Minibinder mutants against a nuclear transport factor 2 family protein

The target was a nuclear transport factor 2 family protein from Actinomycetes.

Target sequence: MTEDAARGNAPGAPRDATLAALAVVRGYHQAWTTGDVEGAMRYVADDIFCRAPEADFRGKEDYRDYIASFAPELTGIGWIAEMVEVLDEEPAEGVRIALFYYPQTAVTSTTPAAELFTVRDGRIAESVLAFDRIAYVPAGPGPASGPEPASPGTGGPSRGCRRP

Starting binder sequence: RNREKELLRIAAFAARNAKDKELQEKVFEIFAHLIYYYFGDEELFDKLVKIFRSFPNFKLSDDEISEIAQSALESYER

This is the structural model for those sequences.
């Protein structure tokens, strides 16, 4: 009867598109930040476009290599929060999810990162990064950023230049 | 390649979708740190403030904005 119709609808209920997209982003982020880069790539579209401070990365292979190059520097994730739009249905451009967090590395625990993801068809189709990798890794000459520099025998006086 | 443009794009999304004052404060603080830590650019900070103020749900006062900016600047200068 009209009494049931007058009770209104499911006001404020979580939206399926938002919840689905959030699950994708959470799964992706948890996997790669705990060292499972290959598992993270299952959440990523084959034609992903990532705009990072250093460069644009197009396609899943280049994106995976980018993430894999940074993932070993993480010792943990500090505070993390999610910013979402509440949506009933997936818009044509995809559902947008932002993450804000503090990557933990040997260099810093207080430098925030921000990412904006676009989830389309159950996969991350776009990623925009607002953090600079240089803030999370040790600064130094090219060799110091790679092998162990603790060996005192490297580089005699005549070979003290930074060039490889 | 336009790091300023990308940061402001994320900021606009955050400003539009921060549902309450507590979240607005935290997100604004994060972007203030990002601006000072990565760019050291007060003009970019002014753009951030304008973006957040363009949304009708933005609840931070000028004093709160100044306190957050000062805290972020002090962290950067350390």
């Amino acid at each position: 009867m009209t009494e049931d119709a007058a009770r209104g609808n499911a006001p404020g209920a979580p939206r399926d598109a938002t919840l689905a997209a959030l699950a994708v982003v959470r799964g992706y982020h948890q996997a790669w930040t705990t060292g499972d880069v290959e598992g993270a790539m299952r959440y990523v579209a084959d034609d992903i476009f990532c705009r990072a401070p250093e460069a644009d990365f197009r396609g899943k292979e280049d994106y995976r290599d980018y993430i894999a190059s940074f993932a070993p520097e993480l010792t943990g994730i500090g505070w993390i929060a999610e910013m979402v739009e509440v949506l009933d249905e997936e818009p044509a451009e995809g559902v947008r999810i932002a993450l804000f967090y503090y990557p933990q590395t040997a260099v810093t625990s207080t430098t925030p990162a921000a990412e904006l993801f676009t989830v389309r068809d159950g996969r991350i189709a776009e990623s925009v990064l607002a953090f600079d990798r240089i803030a999370y890794v040790p600064a130094g000459p090219g060799p110091a950023s790679g092998p162990e520099p603790a060996s005192p025998g490297t580089g005699g006086p005549s070979r003290g230049c930074r060039r490889p | 390649r336009n790091r300023e443009k990308e940061l402001l794009r994320i900021a606009a999304f955050a400003a539009r979708n921060a549902k309450d004052k507590e979240l607005q404060e935290k997100v604004f603080e994060i972007f203030a740190h990002l601006i000072y830590y990565y760019f050291g650019d007060e003009e970019l900070f002014d753009k951030l403030v304008k973006i957040f103020r363009s949304f009708p749900n933005f609840k931070l006062s000028d004093d709160e904005i100044s306190e957050i900016a000062q805290s972020a600047l002090e962290s950067y200068e350390r």

All structures and changes in binding described here came from computation, not experiment.

The first mutant carried E6V, in the binder's first helix, where Glu6 lay against target Val128 and formed a salt bridge with Arg51. The calculation favored it, and it became the running best. The pose shifted, and Val6 touched target Arg51, Pro53, Val128, Leu129 and Ala130, while binder Asn2 gained hydrogen bonds to the target backbone at Ala52 and Pro53. A shorter side chain may have let the helix settle closer, outweighing the lost salt bridge.

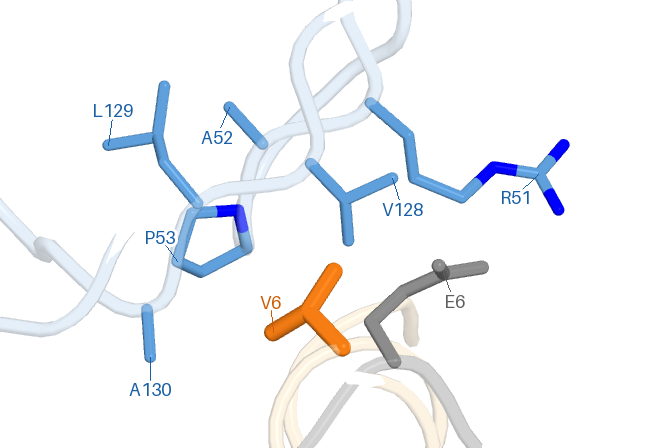
E6V beside target Arg51, Pro53 and Val128 to Ala130, with the old side chain gray, the new one orange and target residues blue. Here and below, any dashes link polar atoms that lie close in one sampled model; a bond that most other predictions lack is treated as absent in the text.

The next mutant combined N17K and K26Q. Binder Asn17, in the first helix, touched target Met83 and Glu85, and Lys26, in the second, rested on target Trp79. The pair was disfavored relative to the running best. Lys17 kept the same neighbors, but Gln26 made no lasting contact. Leaving the tryptophan ring may have been costly, though neither mutation could be singled out.

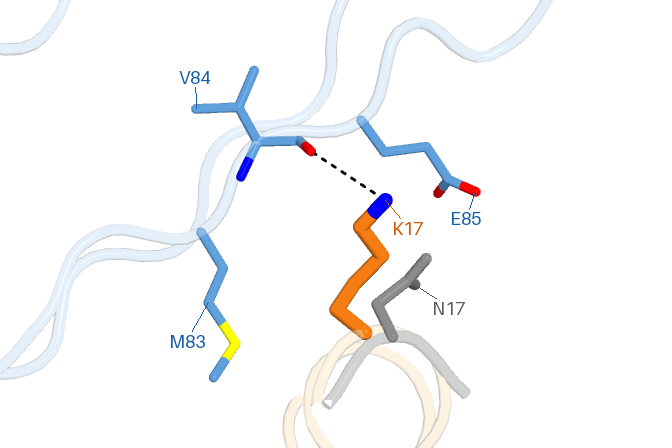
N17K near target Met83, Val84 and Glu85, with the old binder laid onto the new pose.

R3Y and Y37N came together. Binder Arg3 lay on target Pro53 and paired with Asp132, while Tyr37, in the second helix, touched target Thr111 and Ala135. This mutant was favored by the calculation, and both mutations were carried forward. Tyr3 stayed on Pro53 without the salt bridge, and Asn37 only grazed Thr111. Aromatic rings often stack well on proline, which may have helped, but the credit could not be divided.

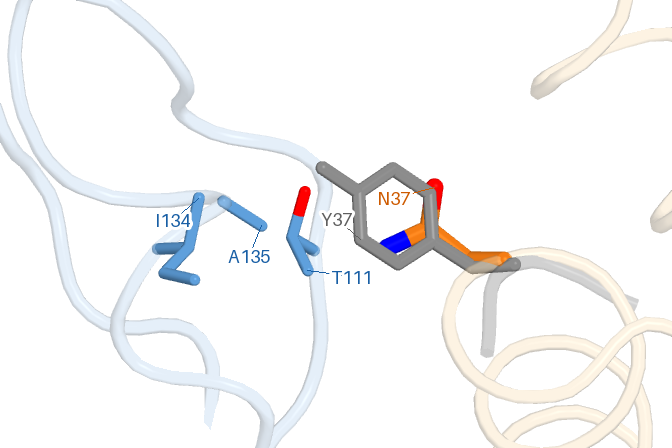
Y37N beside target Thr111, Ile134 and Ala135.

V6D changed binder position 6 again, where valine now touched target Arg51, Ala52 and Val128 to Ala130. The calculation favored aspartate, making this the running best. Asp6 kept contact with Val128 and restored the salt bridge to Arg51. In another shift of pose, binder Tyr3 reached target Ala130 and hydrogen-bonded to the Phe131 backbone, and Ile10 reached target Leu116, although Asn2 lost hydrogen bonds. Aspartate plausibly combined valine's short reach with glutamate's charge.

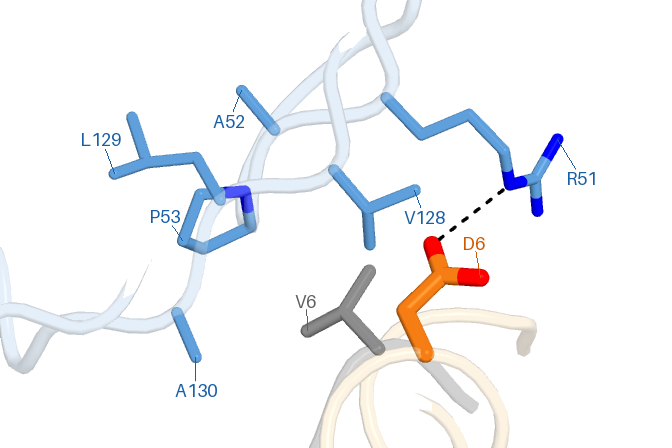
V6D among target Arg51 to Pro53 and Val128 to Ala130.

N2E replaced an asparagine at the start of the binder's first helix that only brushed target Arg51. It was disfavored by the calculation. Glu2 formed a salt bridge with Arg51, but binder Ile10 lost contact with target Leu129 and Ala130. With Asp6 already paired to that arginine, another acid may have added too little to offset the looser packing.

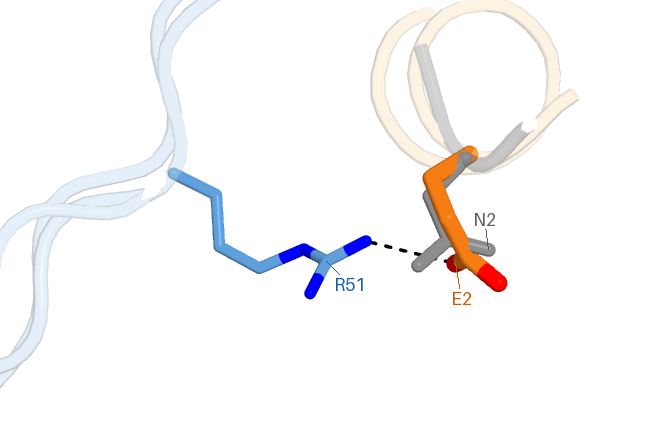
N2E beside target Arg51.

F13I altered the middle of the binder's first helix, where Phe13 spread across target Met83, Val84, Glu85, Arg96, Ala98 and Leu116. The calculation disfavored it by a large margin. Ile13 reached only Met83, Glu85 and Leu116, and binder Tyr3 lost its hydrogen bond to target Phe131. A short, branched side chain probably could not cover these strands as a broad, flat ring did.

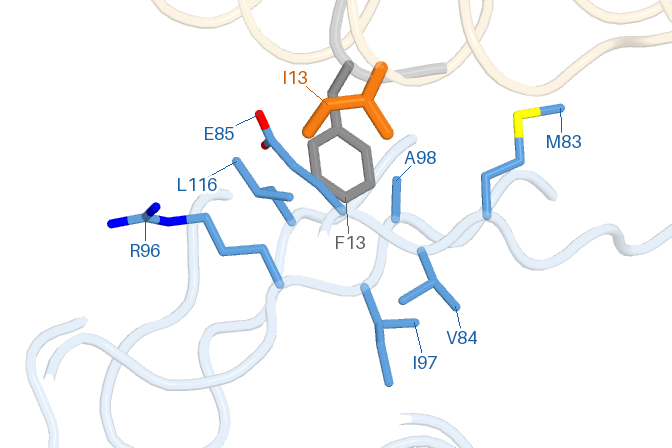
F13I with target Met83 to Glu85, Arg96 to Ala98 and Leu116.

Another mutant paired N17K with Y38V. Binder Asn17 sat against target Met83 and Glu85, and Tyr38, in the second helix, against target Asp132. The running best was favored over this combination. Lys17 kept its neighbors and added a hydrogen bond to the target's Val84 backbone, while Val38 still touched Asp132. These contacts did not explain the result.

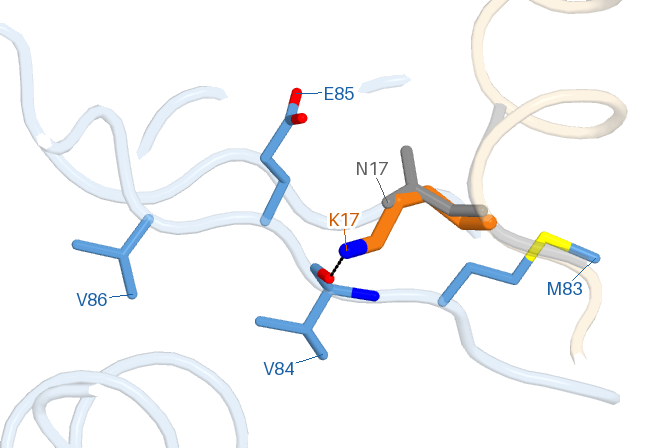
N17K alongside target Met83 to Val86.

N37E changed binder Asn37, which by then made only faint contact with target Asp132. This mutant was disfavored. Glu37 pressed against Asp132, and binder Tyr38 lost its contact with that residue. Repulsion between neighboring carboxylates was the likely cause.

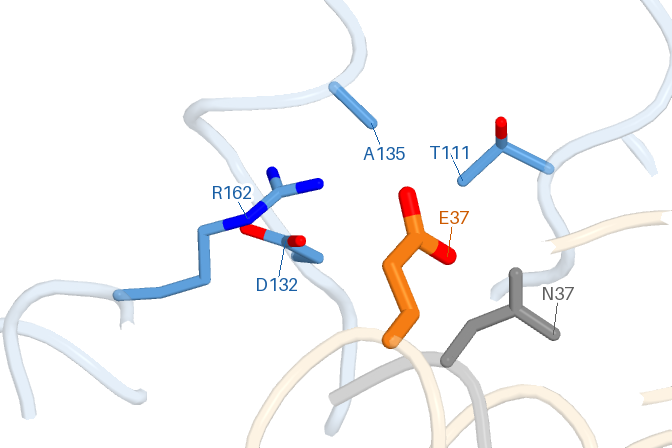
N37E near target Thr111, Asp132, Ala135 and Arg162.

N17K was then combined with I30A. Binder Asn17 bordered target Met83 and Glu85, while Ile30, in the second helix, nestled among target Trp79, Tyr102 and Pro112. The calculation disfavored the pair. Lys17 again bonded to the Val84 backbone but left Glu85. Ala30 retained only Pro112, and binder Lys26 came away from Trp79. Alanine probably left an aromatic patch underfilled, although the lysine at position 17 could also have contributed.

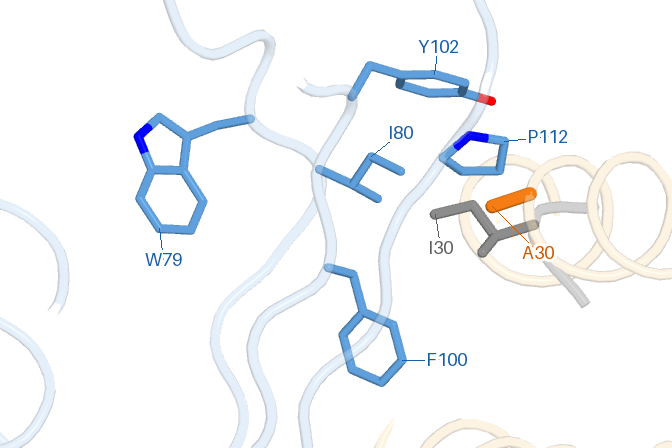
I30A with target Trp79, Ile80, Phe100, Tyr102 and Pro112.

K26H replaced the binder lysine lying on target Trp79. The calculation was essentially indifferent, and the running best was retained. His26 stayed on the tryptophan and added a hydrogen bond to target Tyr102. Its ring seemed an adequate substitute for lysine's long chain, and the new bond may merely have replaced one to water.

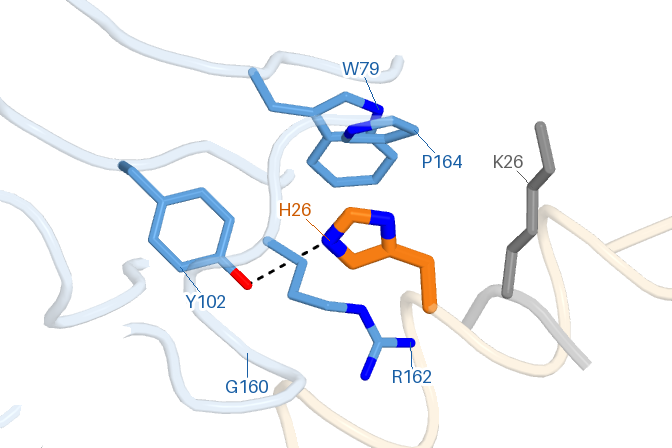
K26H beside target Trp79 and Tyr102, with Gly160, Arg162 and Pro164 also drawn.

D6W exchanged the binder aspartate that touched target Val128 and paired with Arg51. Tryptophan was disfavored by the calculation. Trp6 touched both residues but could not form the salt bridge, and binder Ile10 lost target Leu129. Since uncharged valine had been favored over glutamate here, bulk probably mattered as well as the missing charge.

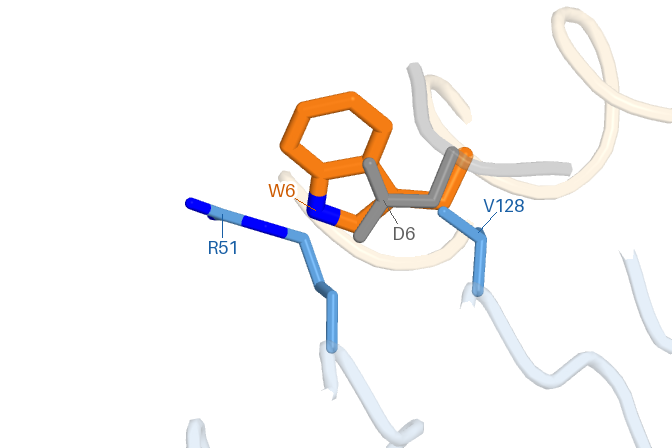
D6W next to target Arg51 and Val128.

K26V and Y38K both fell in the binder's second helix, where Lys26 contacted target Trp79 and Tyr38 contacted target Asp132. Together they were disfavored. Val26 remained on Trp79, but Lys38 found no stable partner despite the nearby acid, and binder Ile10 lost target Leu129 and Ala130. Reduced packing may have been responsible, but neither mutation was tested alone.

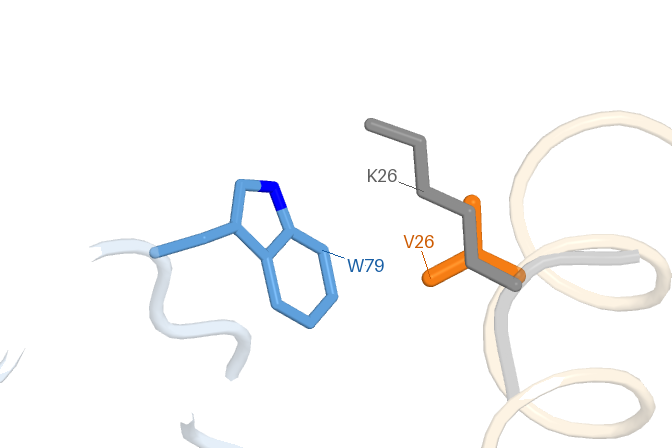
K26V beside target Trp79.

A18Y enlarged a residue in the loop between the binder's first two helices, where alanine scarcely reached target Met83. The calculation favored the running best over this mutant. Tyr18 lay against Met83, but binder Asn17 lost that contact and Ile10 lost target Leu129 and Ala130. The ring may have displaced existing packing instead of adding to it.

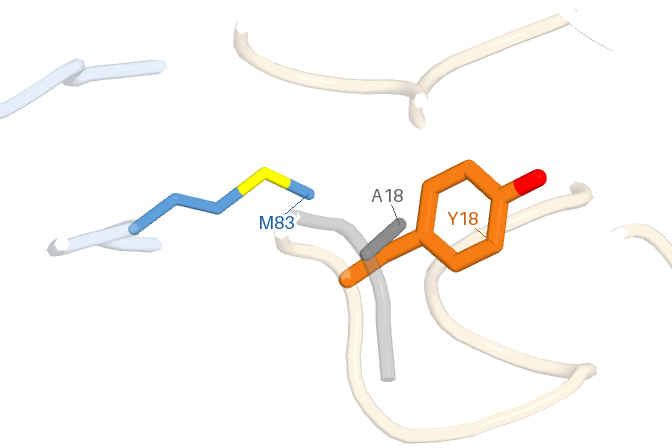
A18Y beside target Met83.

H33Y was paired with Y38V in the binder's second helix, where His33 rested on target Pro112 and Tyr38 on target Asp132. This mutant was neither favored nor disfavored, and it was not carried forward. Tyr33 kept Pro112 and extended to target Thr111, while Val38 held on to Asp132. Both positions may have been tolerant, or a gain at one may have canceled a loss at the other.

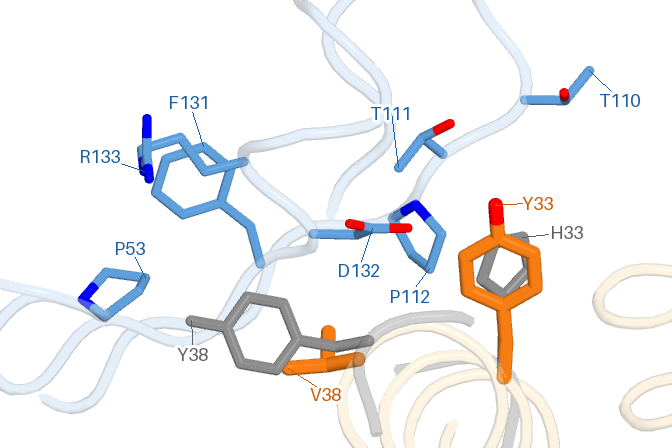
H33Y and Y38V with target Pro53, Thr110 to Pro112 and Phe131 to Arg133.

A further mutant joined F13I and Y38V. Binder Phe13 covered target Met83 to Glu85, Arg96, Ala98 and Leu116, and Tyr38 touched target Asp132. The calculation disfavored it, though less heavily than F13I alone. Val38 kept its contact, but Ile13 reached only Met83 and Glu85, and binder Ile10 lost target Ala114. Removal of the Phe13 ring was again the likely cost, and why the penalty was smaller remained unclear.

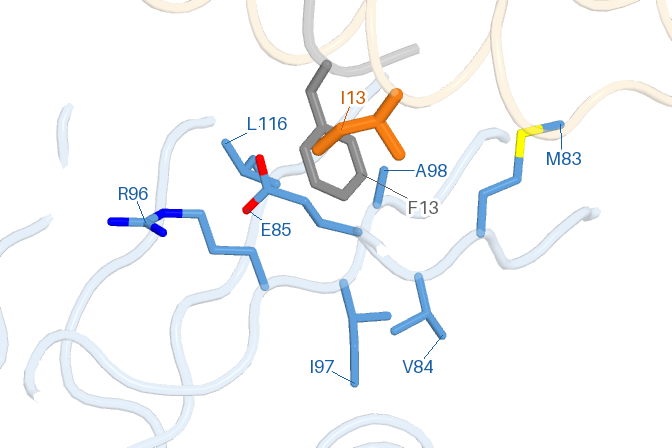
F13I against target Met83 to Glu85, Arg96 to Ala98 and Leu116.

The best design overall was the one reached with V6D, which differed from the start by R3Y, E6D and Y37N. The calculation favored it greatly over the starting binder and modeled its interface with confidence.

Final binder sequence: RNYEKDLLRIAAFAARNAKDKELQEKVFEIFAHLIYNYFGDEELFDKLVKIFRSFPNFKLSDDEISEIAQSALESYER

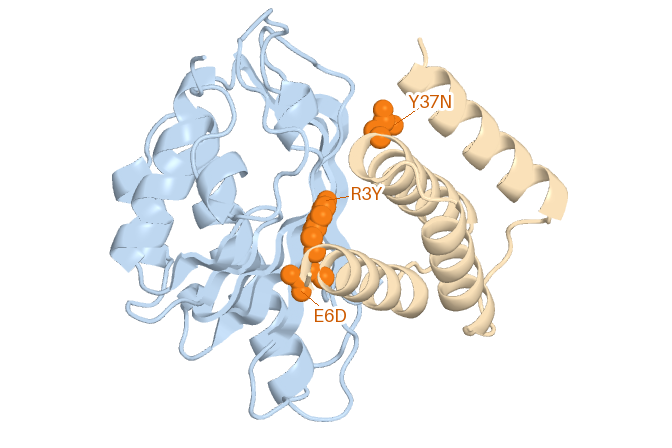
The final complex, with the target pale blue, the binder pale orange and side chains that differ from the start as orange spheres.

The predictions favored a binder that covered the target's strands with nonpolar side chains. Binder Phe13 was the clearest case, with its broad ring over target Met83, Ala98 and Leu116 and isoleucine a poor substitute. Binder Ile10, never mutated, sat centrally on target Phe100, Ala114, Leu116 and Val128 to Ala130. From the second helix, Val27 and Phe31 met target Phe100, Leu34 met Pro112, and Ile30 filled the space by Trp79 and Tyr102, where a sizable hydrophobic residue seemed preferable.

At the edges, the predictions favored a short side chain at binder position 6, best of all an aspartate paired with target Arg51. Tyrosine at position 3, on target Pro53, and a small neutral residue at position 37 were favored as a pair. Lysine and histidine served equally at position 26, against target Trp79. The changes to avoid were bulky rings at positions 6 and 18, and glutamate at position 2 or at position 37 beside target Asp132. Lysine at position 17 appeared only in disfavored mutants, though never alone. A new salt bridge or hydrogen bond was not by itself enough to improve predicted binding.